The target, an aminoglycoside phosphotransferase domain-containing protein from Rheinheimera, had this sequence: MRALSHGASNQSYYVKTAQGEYVLRCYPAESTVCRQQELRCQHAAAAKGLAATPLCLNNHYQVMLSEYIRGAEPFDYARHGGSTLLSVLAQFHQLQVQTATLDYATYLPQLQAALPADSRADKTLQAALRQAAQQLSSLEPDLVLCHMDLHQGNLLWAADTLWLLDFEYSQQADSSLDLAAISLHFSLDKTAEAQMLADYARLRQCNELDALSAEKLLAEKLPAAKLLYSGFCWRWYLALPDCQTEANYWQQQVQGLAAVSLQTP

The starting binder, a nanobody, had this one: EVQLVESGGGQVETGGSLRLSCQASGSTFSILLMAWFRQRPGKEREFVATITRRNGATTYGSSVKGRFTISRDNAKSTVYLQMNSLKPEDTAVYYCYAFRSKLFSWGQGTQVTVSS

A model of the two together, with the target as the first chain:
């Protein structure tokens, strides 16, 4: 059993046995993530060829076993491109899976409780996050199964397509939140961002008129979605020991996005 | 994956200068921020400086502010640490770090020794 590369939380291992090759995913003891919901999301994605097949979940030992994707390499946005990512994402968004639905009335207090309470900048940022939730909620919803964690580490390239990893945050939410995640995790500029919205809308809609309408609505949603998603990332790192550098990075993203929002009429 | 290779360490007298380099290779497009950390003898690893990939925003640890400057060359996927007015307490192994949204990459470290 050999360790795979990993970030700040979950640990994954490559396991080879007489029966085959597997990935063993180990969970922290004090996680609040619903692993049964995570398993349902991964199973549905695997049935469409978007993820490795999950084989078992053991909550007593806090592990999940999945099939190994042979010949996989890390996704490289510059080489593999955004069009395959959006095609896979549009398919994932259309999966019908029983999950929780993101509820800002529950989610915002959790974000705010994790933020430092004693700074004038933090009070302004908390207000900006609440305003972004209100703005996003005021627009016509497009509730889909969102991944909610679309960074490079959750994307593998194999067999000329992209495979999704790590469904622990997957839930029903507005599609603009996953598009915000892509924009933020890959630092897309405005031209690349506009192209992403145009391409995604055309993957979801059957005709050009509906695609143009969806594209316009996504462009209207995206600033609020990016602000909210950056707040989620900020809270995530505030909860981890020894991640001040990373928490400061996301705080700066929230600050920058809030400043633009205040300047827009 | 991202691999980080530091260079430029060595021995220098108090008051001297050194320039460290860190070259990133592999899937560098997804790097959001690069940083320097150091571990002094008998101490825990400590933050030195950061620079963001997109807009070049920098931050510094209080013990090095005004003496150290972090900079970058995005075309070469390289960051630099210019260390001026060096003191014996700057003696440490200096580590390069790359942040890619829940993926953390560390270099092997380069020794800096500041003699009295």
């Amino acid at each position: 059993m050999r360790a795979l590369s990993h970030g700040a939380s979950n640990q994954s291992y490559y396991v080879k046995t007489a029966q085959g090759e597997y990935v063993l995913r180990c969970y922290p003891a004090e996680s609040t993530v619903c692993r049964q919901q995570e398993l349902r999301c991964q199973h549905a994605a695997a049935a469409k060829g978007l993820a490795a097949t999950p084989l078992c979940l053991n909550n007593h030992y806090q592990v999940m076993l999945s099939e190994y994707i042979r010949g996989a390499e890390p996704f490289d946005y510059a080489r593999h491109g955004g069009s395959t990512l959006l095609s896979v994402l549009a398919q994932f968004h259309q999966l019908q899976v029983q999950t929780a639905t993101l509820d800002y009335a529950t989610y915002l207090p959790q974000l705010q409780a994790a933020l430092p309470a004693d700074s004038r900048a933090d009070k302004t940022l908390q207000a900006a996050l609440r305003q972004a939730a209100q703005q996003l909620s005021s627009l016509e919803p497009d509730l889909v199964l969102c991944h909610m964690d679309l960074h490079q580490g959750n994307l593998l390239w194999a067999a000329d397509t992209l495979w999704l990893l790590d469904f622990e945050y997957s839930q029903q939410a507005d599609s603009s939140l996953d598009l915000a995640a892509i924009s933020l995790h890959f630092s897309l500029d405005k031209t690349a961002e506009a192209q992403m919205l145009a391409d995604y809308a055309r993957l979801r809609q059957c005709n050009e008129l509906d695609a143009l309408s969806a594209e316009k609505l996504l462009a209207e949603k995206l600033p609020a979605a990016k602000l909210l998603y950056s707040g989620f990332c900020w809270r995530w790192y505030l909860a981890l020991p020894d991640c001040q550098t990373e928490a400061n990075y996301w705080q700066q993203q929230v600050q920058g996005l809030a400043a633009v929002s205040l300047q827009t009429p | 994956e991202v691999q980080l290779v530091e260079s430029g360490g060595g021995q220098v007298e108090t008051g001297g200068s050194l320039r460290l380099s860190c070259q990133a290779s592999g899937s560098t497009f997804s790097i959001l921020l690069m940083a320097w950390f150091r571990q002094r003898p008998g101490k825990e690893r400590e933050f030195v400086a950061t620079i963001t990939r997109r807009n070049g925003a920098t931050t510094y640890g209080s013990s090095v502010k005004g003496r150290f400057t972090i900079s970058r060359d995005n075309a070469k996927s390289t960051v630099y640490l210019q260390m001026n007015s060096l003191k014996p307490e700057d003696t440490a192994v200096y580590y390069c770090y790359a942040f890619r949204s829940k993926l953390f990459s560390w270099g092997q470290g380069t020794q800096v020794t500041v003699s009295s």

The site combined target helices bearing Tyr77, His185, Tyr237, Glu246 and Tyr249 with loops bearing Asp149, His151 and Gln152. The nanobody met it mainly through its three variable loops, CDR1, CDR2 and CDR3. Numbering runs sequentially along each chain, without an antibody scheme. All structures and binding effects here were computed, not measured.

Changes were made only to the binder, and every contact partner named below belongs to the target.

## Round 1

Leucine 32 to phenylalanine in CDR1 came with phenylalanine 104 to tyrosine in CDR3. Leu32 had packed against His185 and Tyr249, and Phe104 against Gly7, Ala8, Tyr237 and Glu246. The pair sharply lowered predicted affinity and was dropped. No reliable pose emerged; either larger side chain may have crowded the interface.

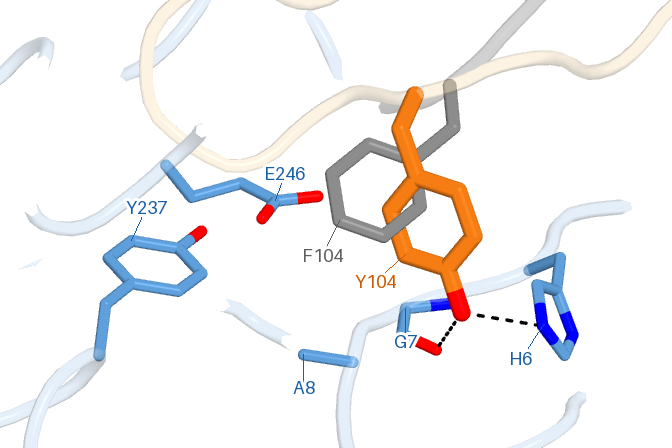
Phenylalanine 104 to tyrosine near target Gly7, Tyr237 and Glu246, with the old side chain gray, the new one orange and target residues blue. The close-ups each come from a single predicted structure, whose polar contacts are dashed; the text goes by what most predictions agree on, which may be fewer bonds.

## Round 2

Two CDR3 rings were replaced: tyrosine 97 to arginine and phenylalanine 99 to asparagine. Tyr97 had hydrogen-bonded to Glu246, while Phe99 lay against Tyr237, Glu246 and Tyr249. Upon these changes, the modelled complex formed far less readily, so the starting binder remained the working design. Its variant had no dependable pose, perhaps because polar groups displaced useful hydrophobic surface.

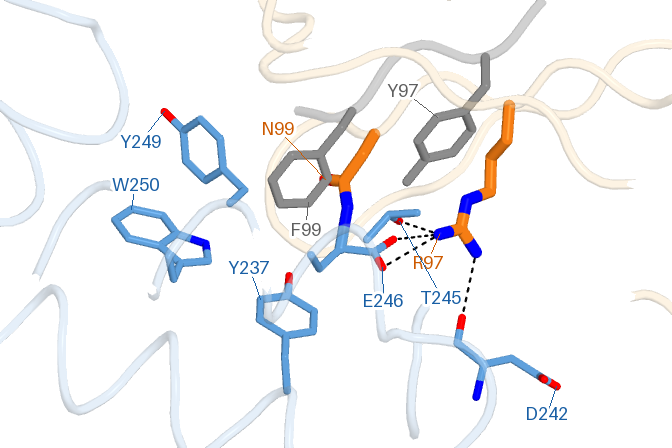
Tyrosine 97 to arginine and phenylalanine 99 to asparagine beside target Tyr237, Glu246 and Tyr249.

## Round 3

Each loop received a change: leucine 33 to tryptophan, arginine 54 to aspartate and leucine 103 to lysine. The old residues had touched, respectively, Tyr249, the Leu188 backbone, and Gln152 with Gly153. For this binder, predicted association was strongly disfavored, and nothing was kept. Without a credible pose, added bulk and altered charge could not be separated as causes.

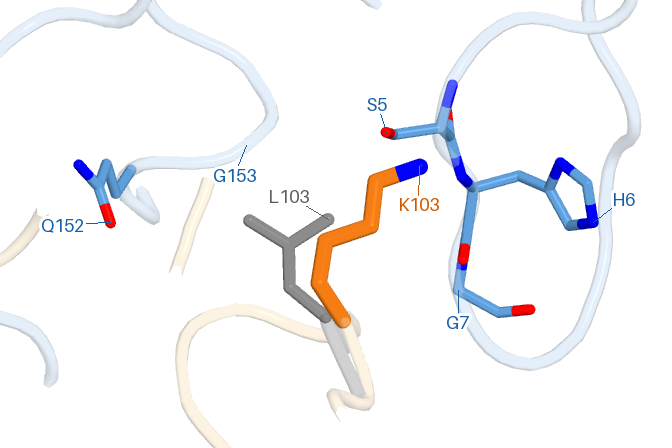
Leucine 103 to lysine near target Gln152 and Gly153, with the variant laid onto the earlier pose.

## Round 4

Phenylalanine 29 to tyrosine accompanied arginine 100 to leucine and phenylalanine 104 to lysine. In CDR1, Phe29 had rested on Tyr77, Ala78 and Phe186. In CDR3, Arg100 had hydrogen-bonded to Gln152, and Phe104's partners included Glu246. The variant was the stronger predicted binder and became the working design.

Tyr29 retained Tyr77 and Ala78, and Leu100 only grazed Gln152. Lys104 formed a salt bridge with Glu246. Pairing that acid with a positive charge plausibly helped, though no change was tested alone.

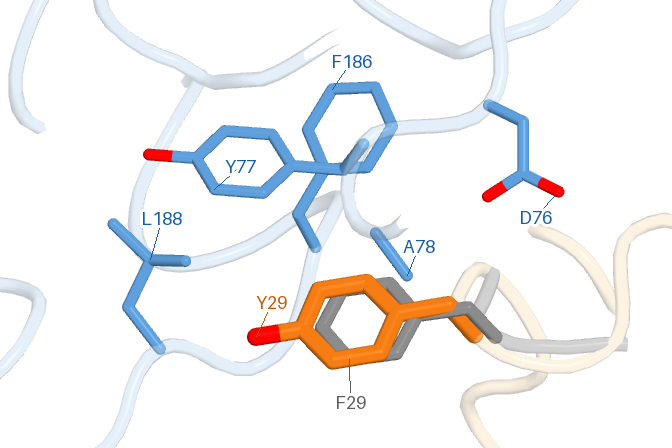
Phenylalanine 29 to tyrosine beside target Tyr77, Ala78 and Phe186.

## Round 5

Leucine 32 to arginine and leucine 100 to arginine replaced one residue packed on His185 and Tyr249 and another skimming Gln152. Modelled binding dropped steeply, and both leucines stayed.

Arg32 hydrogen-bonded to Ser187, Tyr249 and the backbone of Leu184 and His185, while Arg100 hardly reached Gln152. Binder Tyr29 lost its packing on Tyr77 and Ala78. The new bonds may not have repaid the cost of burying a charge and shifting CDR1.

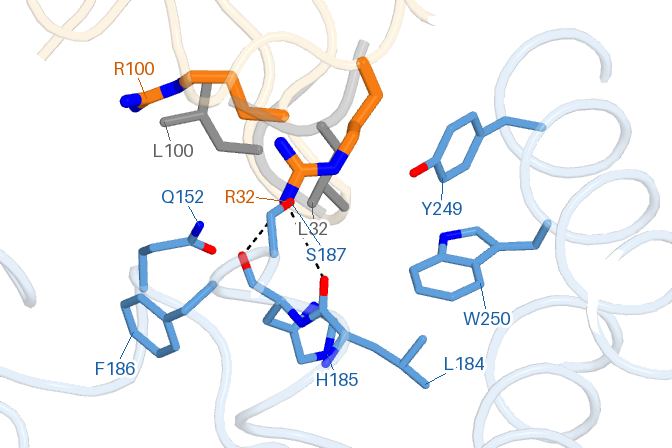
Leucine 32 to arginine and leucine 100 to arginine near target Gln152, His185, Ser187 and Tyr249.

## Round 6

The changes were tyrosine 29 to asparagine, threonine 50 to glycine in CDR2, and tyrosine 97 to tryptophan. Tyr29 had covered Tyr77 and Ala78, Thr50 had brushed Thr245, and Tyr97 had bonded to Glu246. Together they lowered predicted affinity and were discarded.

Asn29 made only glancing contacts and Gly50 no steady ones. Trp97 packed on Thr245 and Glu246 without the hydrogen bond. Losing that bond or the ring at 29 could explain the decline.

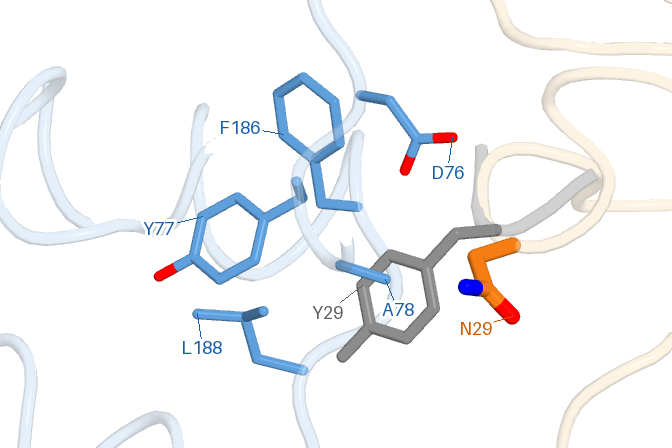
Tyrosine 29 to asparagine near target Tyr77, Ala78 and Phe186.

## Round 7

Leucine 33 to phenylalanine in CDR1 and threonine 52 to asparagine in CDR2 altered two residues that packed on Tyr249. Upon these changes, the complex was predicted to form more readily, and both entered the working design.

Phe33 spread across Thr245, Glu246 and Tyr249, whereas Asn52 only skimmed Tyr249 and Gln253. Binder Arg54 gained a bond to the Ser187 backbone. The ring's broader coverage of the helix was a likely, though unisolated, benefit.

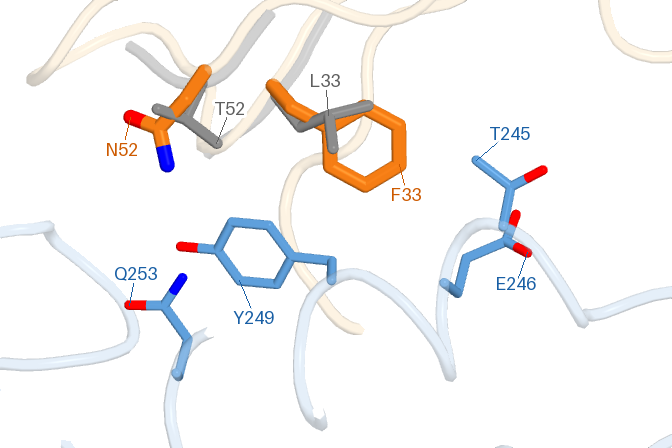
Leucine 33 to phenylalanine and threonine 52 to asparagine beside target Thr245, Glu246, Tyr249 and Gln253.

## Round 8

Three side chains shrank: serine 30 to glycine, phenylalanine 99 to leucine and serine 101 to glycine. Ser30 had hydrogen-bonded to Gln152, Phe99 had packed on Tyr237 and Glu246, and Ser101 had bonded to His185 and Tyr237. Predicted association was favored over the working design, and all three were carried forward.

The glycines made little contact, and Leu99 kept only Glu246. However, binder Ser27 now packed on Asp76, Leu100 settled on Gln152, and the Lys102 backbone switched its bond from Tyr237 to His151. Smaller residues may have let the loops seat better.

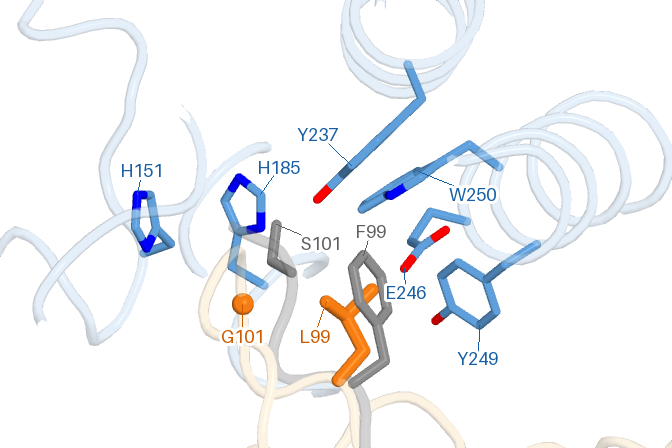
Serine 101 to glycine and phenylalanine 99 to leucine near target His151, His185, Tyr237 and Glu246.

## Round 9

Arginine 54 to tryptophan joined tyrosine 97 to methionine and lysine 102 to serine. Arg54 had bonded to the Ser187 backbone and Tyr97 to Glu246; Lys102 had lain along His151 and Trp236, forming a salt bridge with Asp149. The variant was a much weaker predicted binder and was set aside. No trustworthy pose remained, plausibly because three polar anchors went at once.

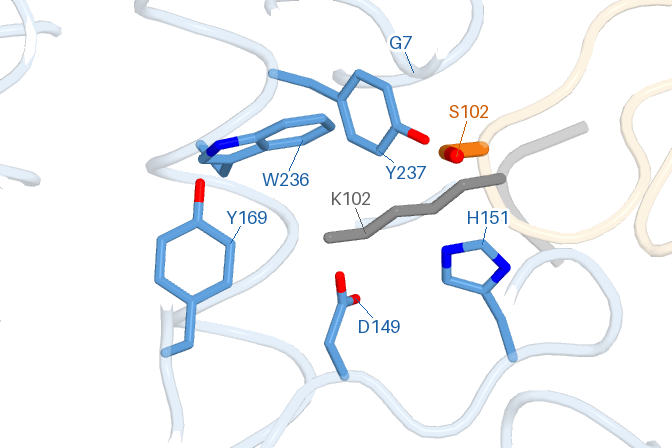
Lysine 102 to serine near target Asp149, His151 and Trp236.

## Round 10

Leucine 32 to arginine returned, now with leucine 100 to tryptophan. These leucines had packed on His185 and Tyr249, and on Gln152, respectively. Computed binding fell heavily, leaving the working design unchanged. The pose was uncertain, but the result again suggested limited room at 32, with tryptophan possibly adding strain.

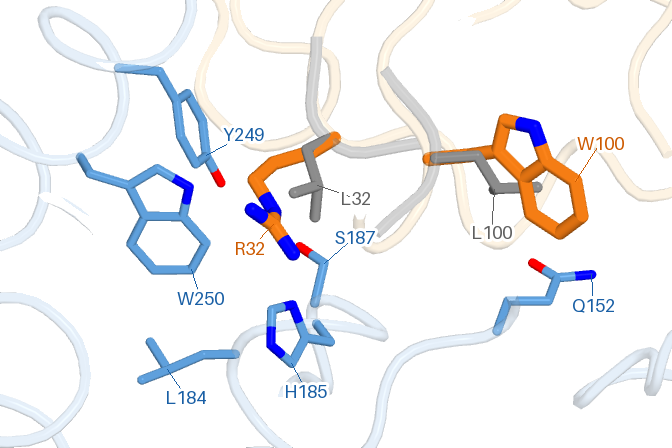
Leucine 32 to arginine and leucine 100 to tryptophan near target Gln152, His185 and Tyr249, with the variant laid onto the earlier pose.

## Round 11

This round combined leucine 32 to histidine, tyrosine 97 to methionine and leucine 99 to phenylalanine. Leu32 had contacted His185 and Tyr249; the other two had met Glu246. The combination greatly reduced predicted affinity and was not kept.

His32 hydrogen-bonded to Tyr249 and the His185 backbone, and Phe99 packed widely, but Met97 scarcely touched Glu246. The contacts gained by binder Ser27, Leu100 and Lys102 in round 8 disappeared. Extra local contact apparently came at the expense of overall fit.

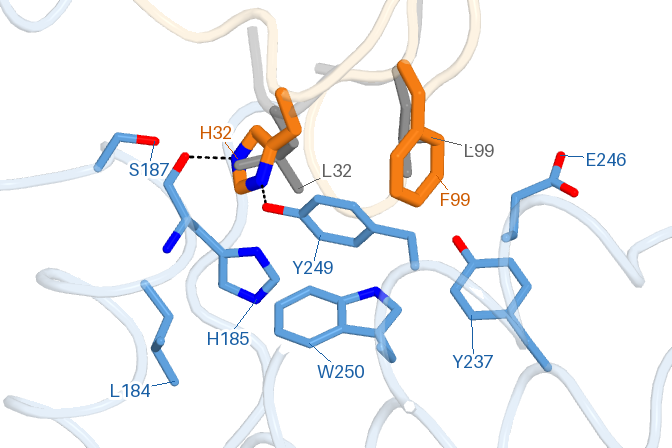
Leucine 32 to histidine and leucine 99 to phenylalanine beside target His185, Tyr237, Glu246 and Tyr249.

## Round 12

Glycine 30 to glutamine came with leucine 103 to asparagine and lysine 104 to tryptophan. Gly30 had grazed His185 and Phe186, Leu103 had rested on Gly153, and Lys104 had paired with Glu246. The modelled complex then formed far less readily, and the changes were dropped. No convincing pose was found; the forfeited salt bridge was one possible cause.

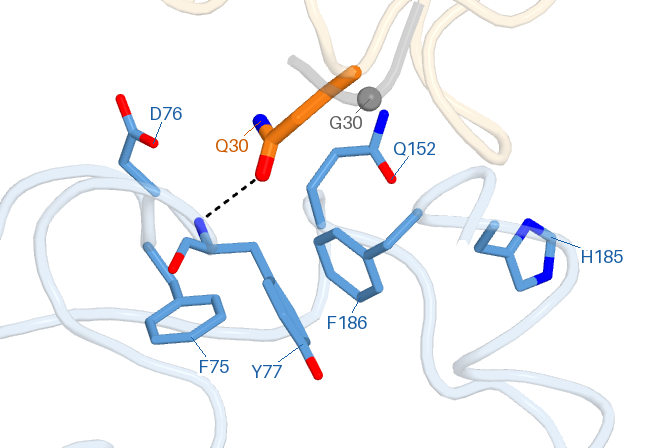
Glycine 30 to glutamine near target Gln152, His185 and Phe186.

## Round 13

Tyrosine 29 to serine, phenylalanine 33 to leucine and asparagine 52 to aspartate were made together. Tyr29 had packed on Tyr77 and Ala78, Phe33 had spanned Thr245, Glu246 and Tyr249, and Asn52 had brushed Tyr249 and Gln253. Predicted association was disfavored, so the working design stood.

Ser29 hydrogen-bonded to Asp76 and the Tyr77 backbone, and Asp52 to Gln253, but Leu33 reached only Tyr249. Such bonds compete with water and probably did not make up for two lost rings.

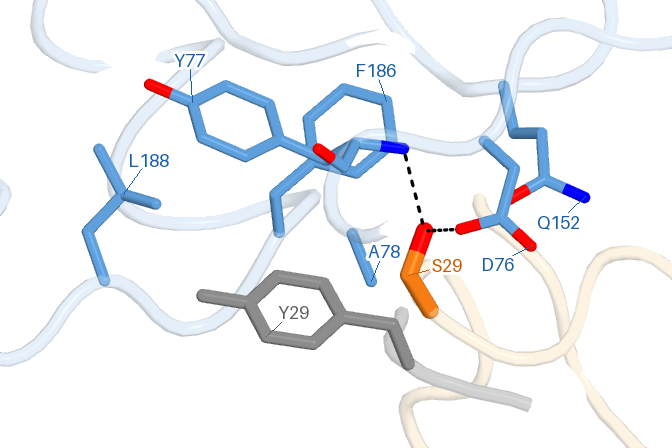
Tyrosine 29 to serine beside target Asp76, Tyr77 and Ala78.

## Round 14

Leucine 100 to arginine and lysine 102 to arginine altered CDR3, where Leu100 had packed on Gln152 and Lys102 had engaged Asp149, His151 and Trp236. The variant was the weaker predicted binder and was not adopted.

Both arginines kept those partners, including the salt bridge. The backbone bond from 102 to His151 was lost, as was binder Ser27's packing on Asp76. The larger side chains may have nudged the loop.

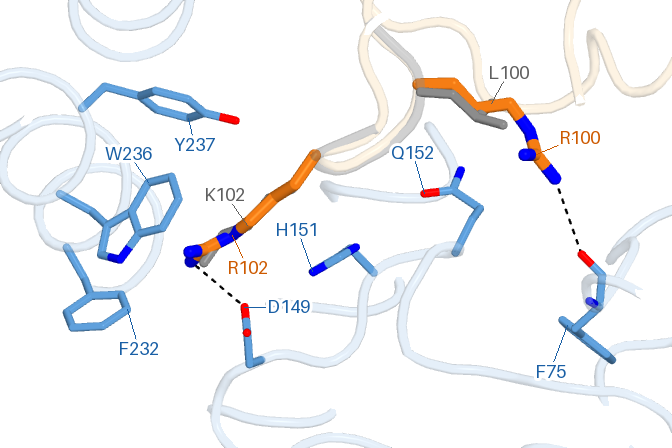
Lysine 102 to arginine and leucine 100 to arginine near target Asp149, His151, Gln152 and Trp236.

## Round 15

Three consecutive CDR3 residues changed: glycine 101 to proline, lysine 102 to arginine and leucine 103 to glutamate. Gly101 had skimmed His151, His185 and Tyr237, Lys102 had paired with Asp149, and Leu103 had touched Gly153. Modelled binding dropped sharply, and none was retained. No reliable pose emerged. Since Arg102 had allowed one in round 14, proline's rigidity or glutamate's charge seemed likelier causes.

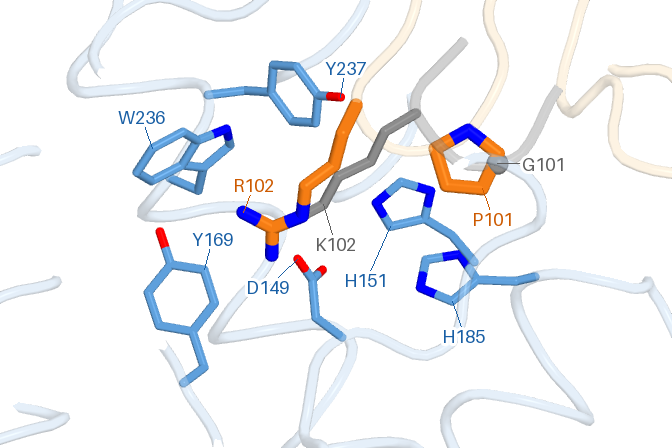
Lysine 102 to arginine and glycine 101 to proline near target Asp149, His151 and His185.

## Round 16

Serine 27 to histidine in CDR1 accompanied threonine 50 to glutamine and lysine 102 to phenylalanine. Ser27 had hydrogen-bonded to Asp76, Thr50 had grazed Thr245, and Lys102 had bridged to Asp149. These changes lowered predicted affinity greatly and were discarded. The pose was unresolved, though phenylalanine could not have supplied a charge to complement Asp149.

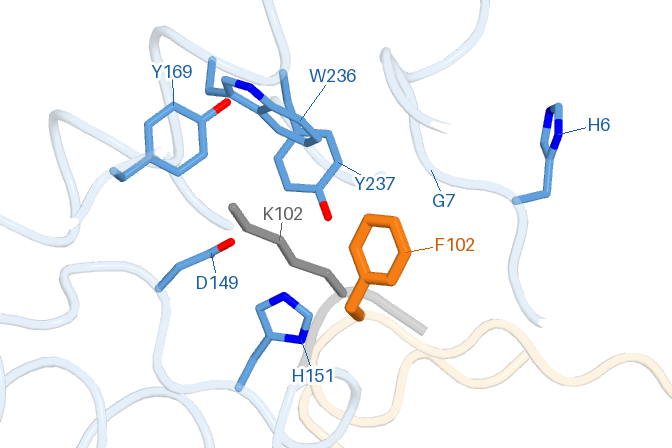
Lysine 102 to phenylalanine near target Asp149, His151 and Trp236.

## What the predictions favored

The best design was that of round 8, which also carried the changes from rounds 4 and 7. It had a confidently modelled interface and far better predicted binding than the start. Its sequence was: EVQLVESGGGQVETGGSLRLSCQASGSTYGILFMAWFRQRPGKEREFVATINRRNGATTYGSSVKGRFTISRDNAKSTVYLQMNSLKPEDTAVYYCYALLGKLKSWGQGTQVTVSS

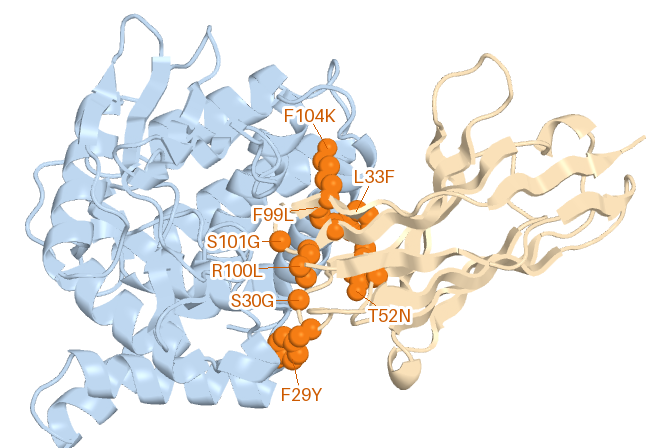
The whole final complex, with the target pale blue, the binder pale orange and side chains differing from the start as orange spheres.

Because changes always came in groups, preferences at single positions remained inferences. The predictions favored a binder that answered the target's acids: Lys102 at Asp149, Lys104 and Tyr97 at Glu246, and Ser27 at Asp76, with Arg54 bonding to the Ser187 backbone. They favored binder rings at 29, against Tyr77 and Ala78, and at 33, along the helix bearing Tyr249. Leucine suited binder positions 32, 99, 100 and 103, and glycine suited 30 and 101.

They disfavored larger or polar residues at 32, polar ones at 103, large rings at 104 and any tested replacement of Tyr97 or Lys102. Nor did they favor gaining hydrogen bonds at the cost of existing hydrophobic packing.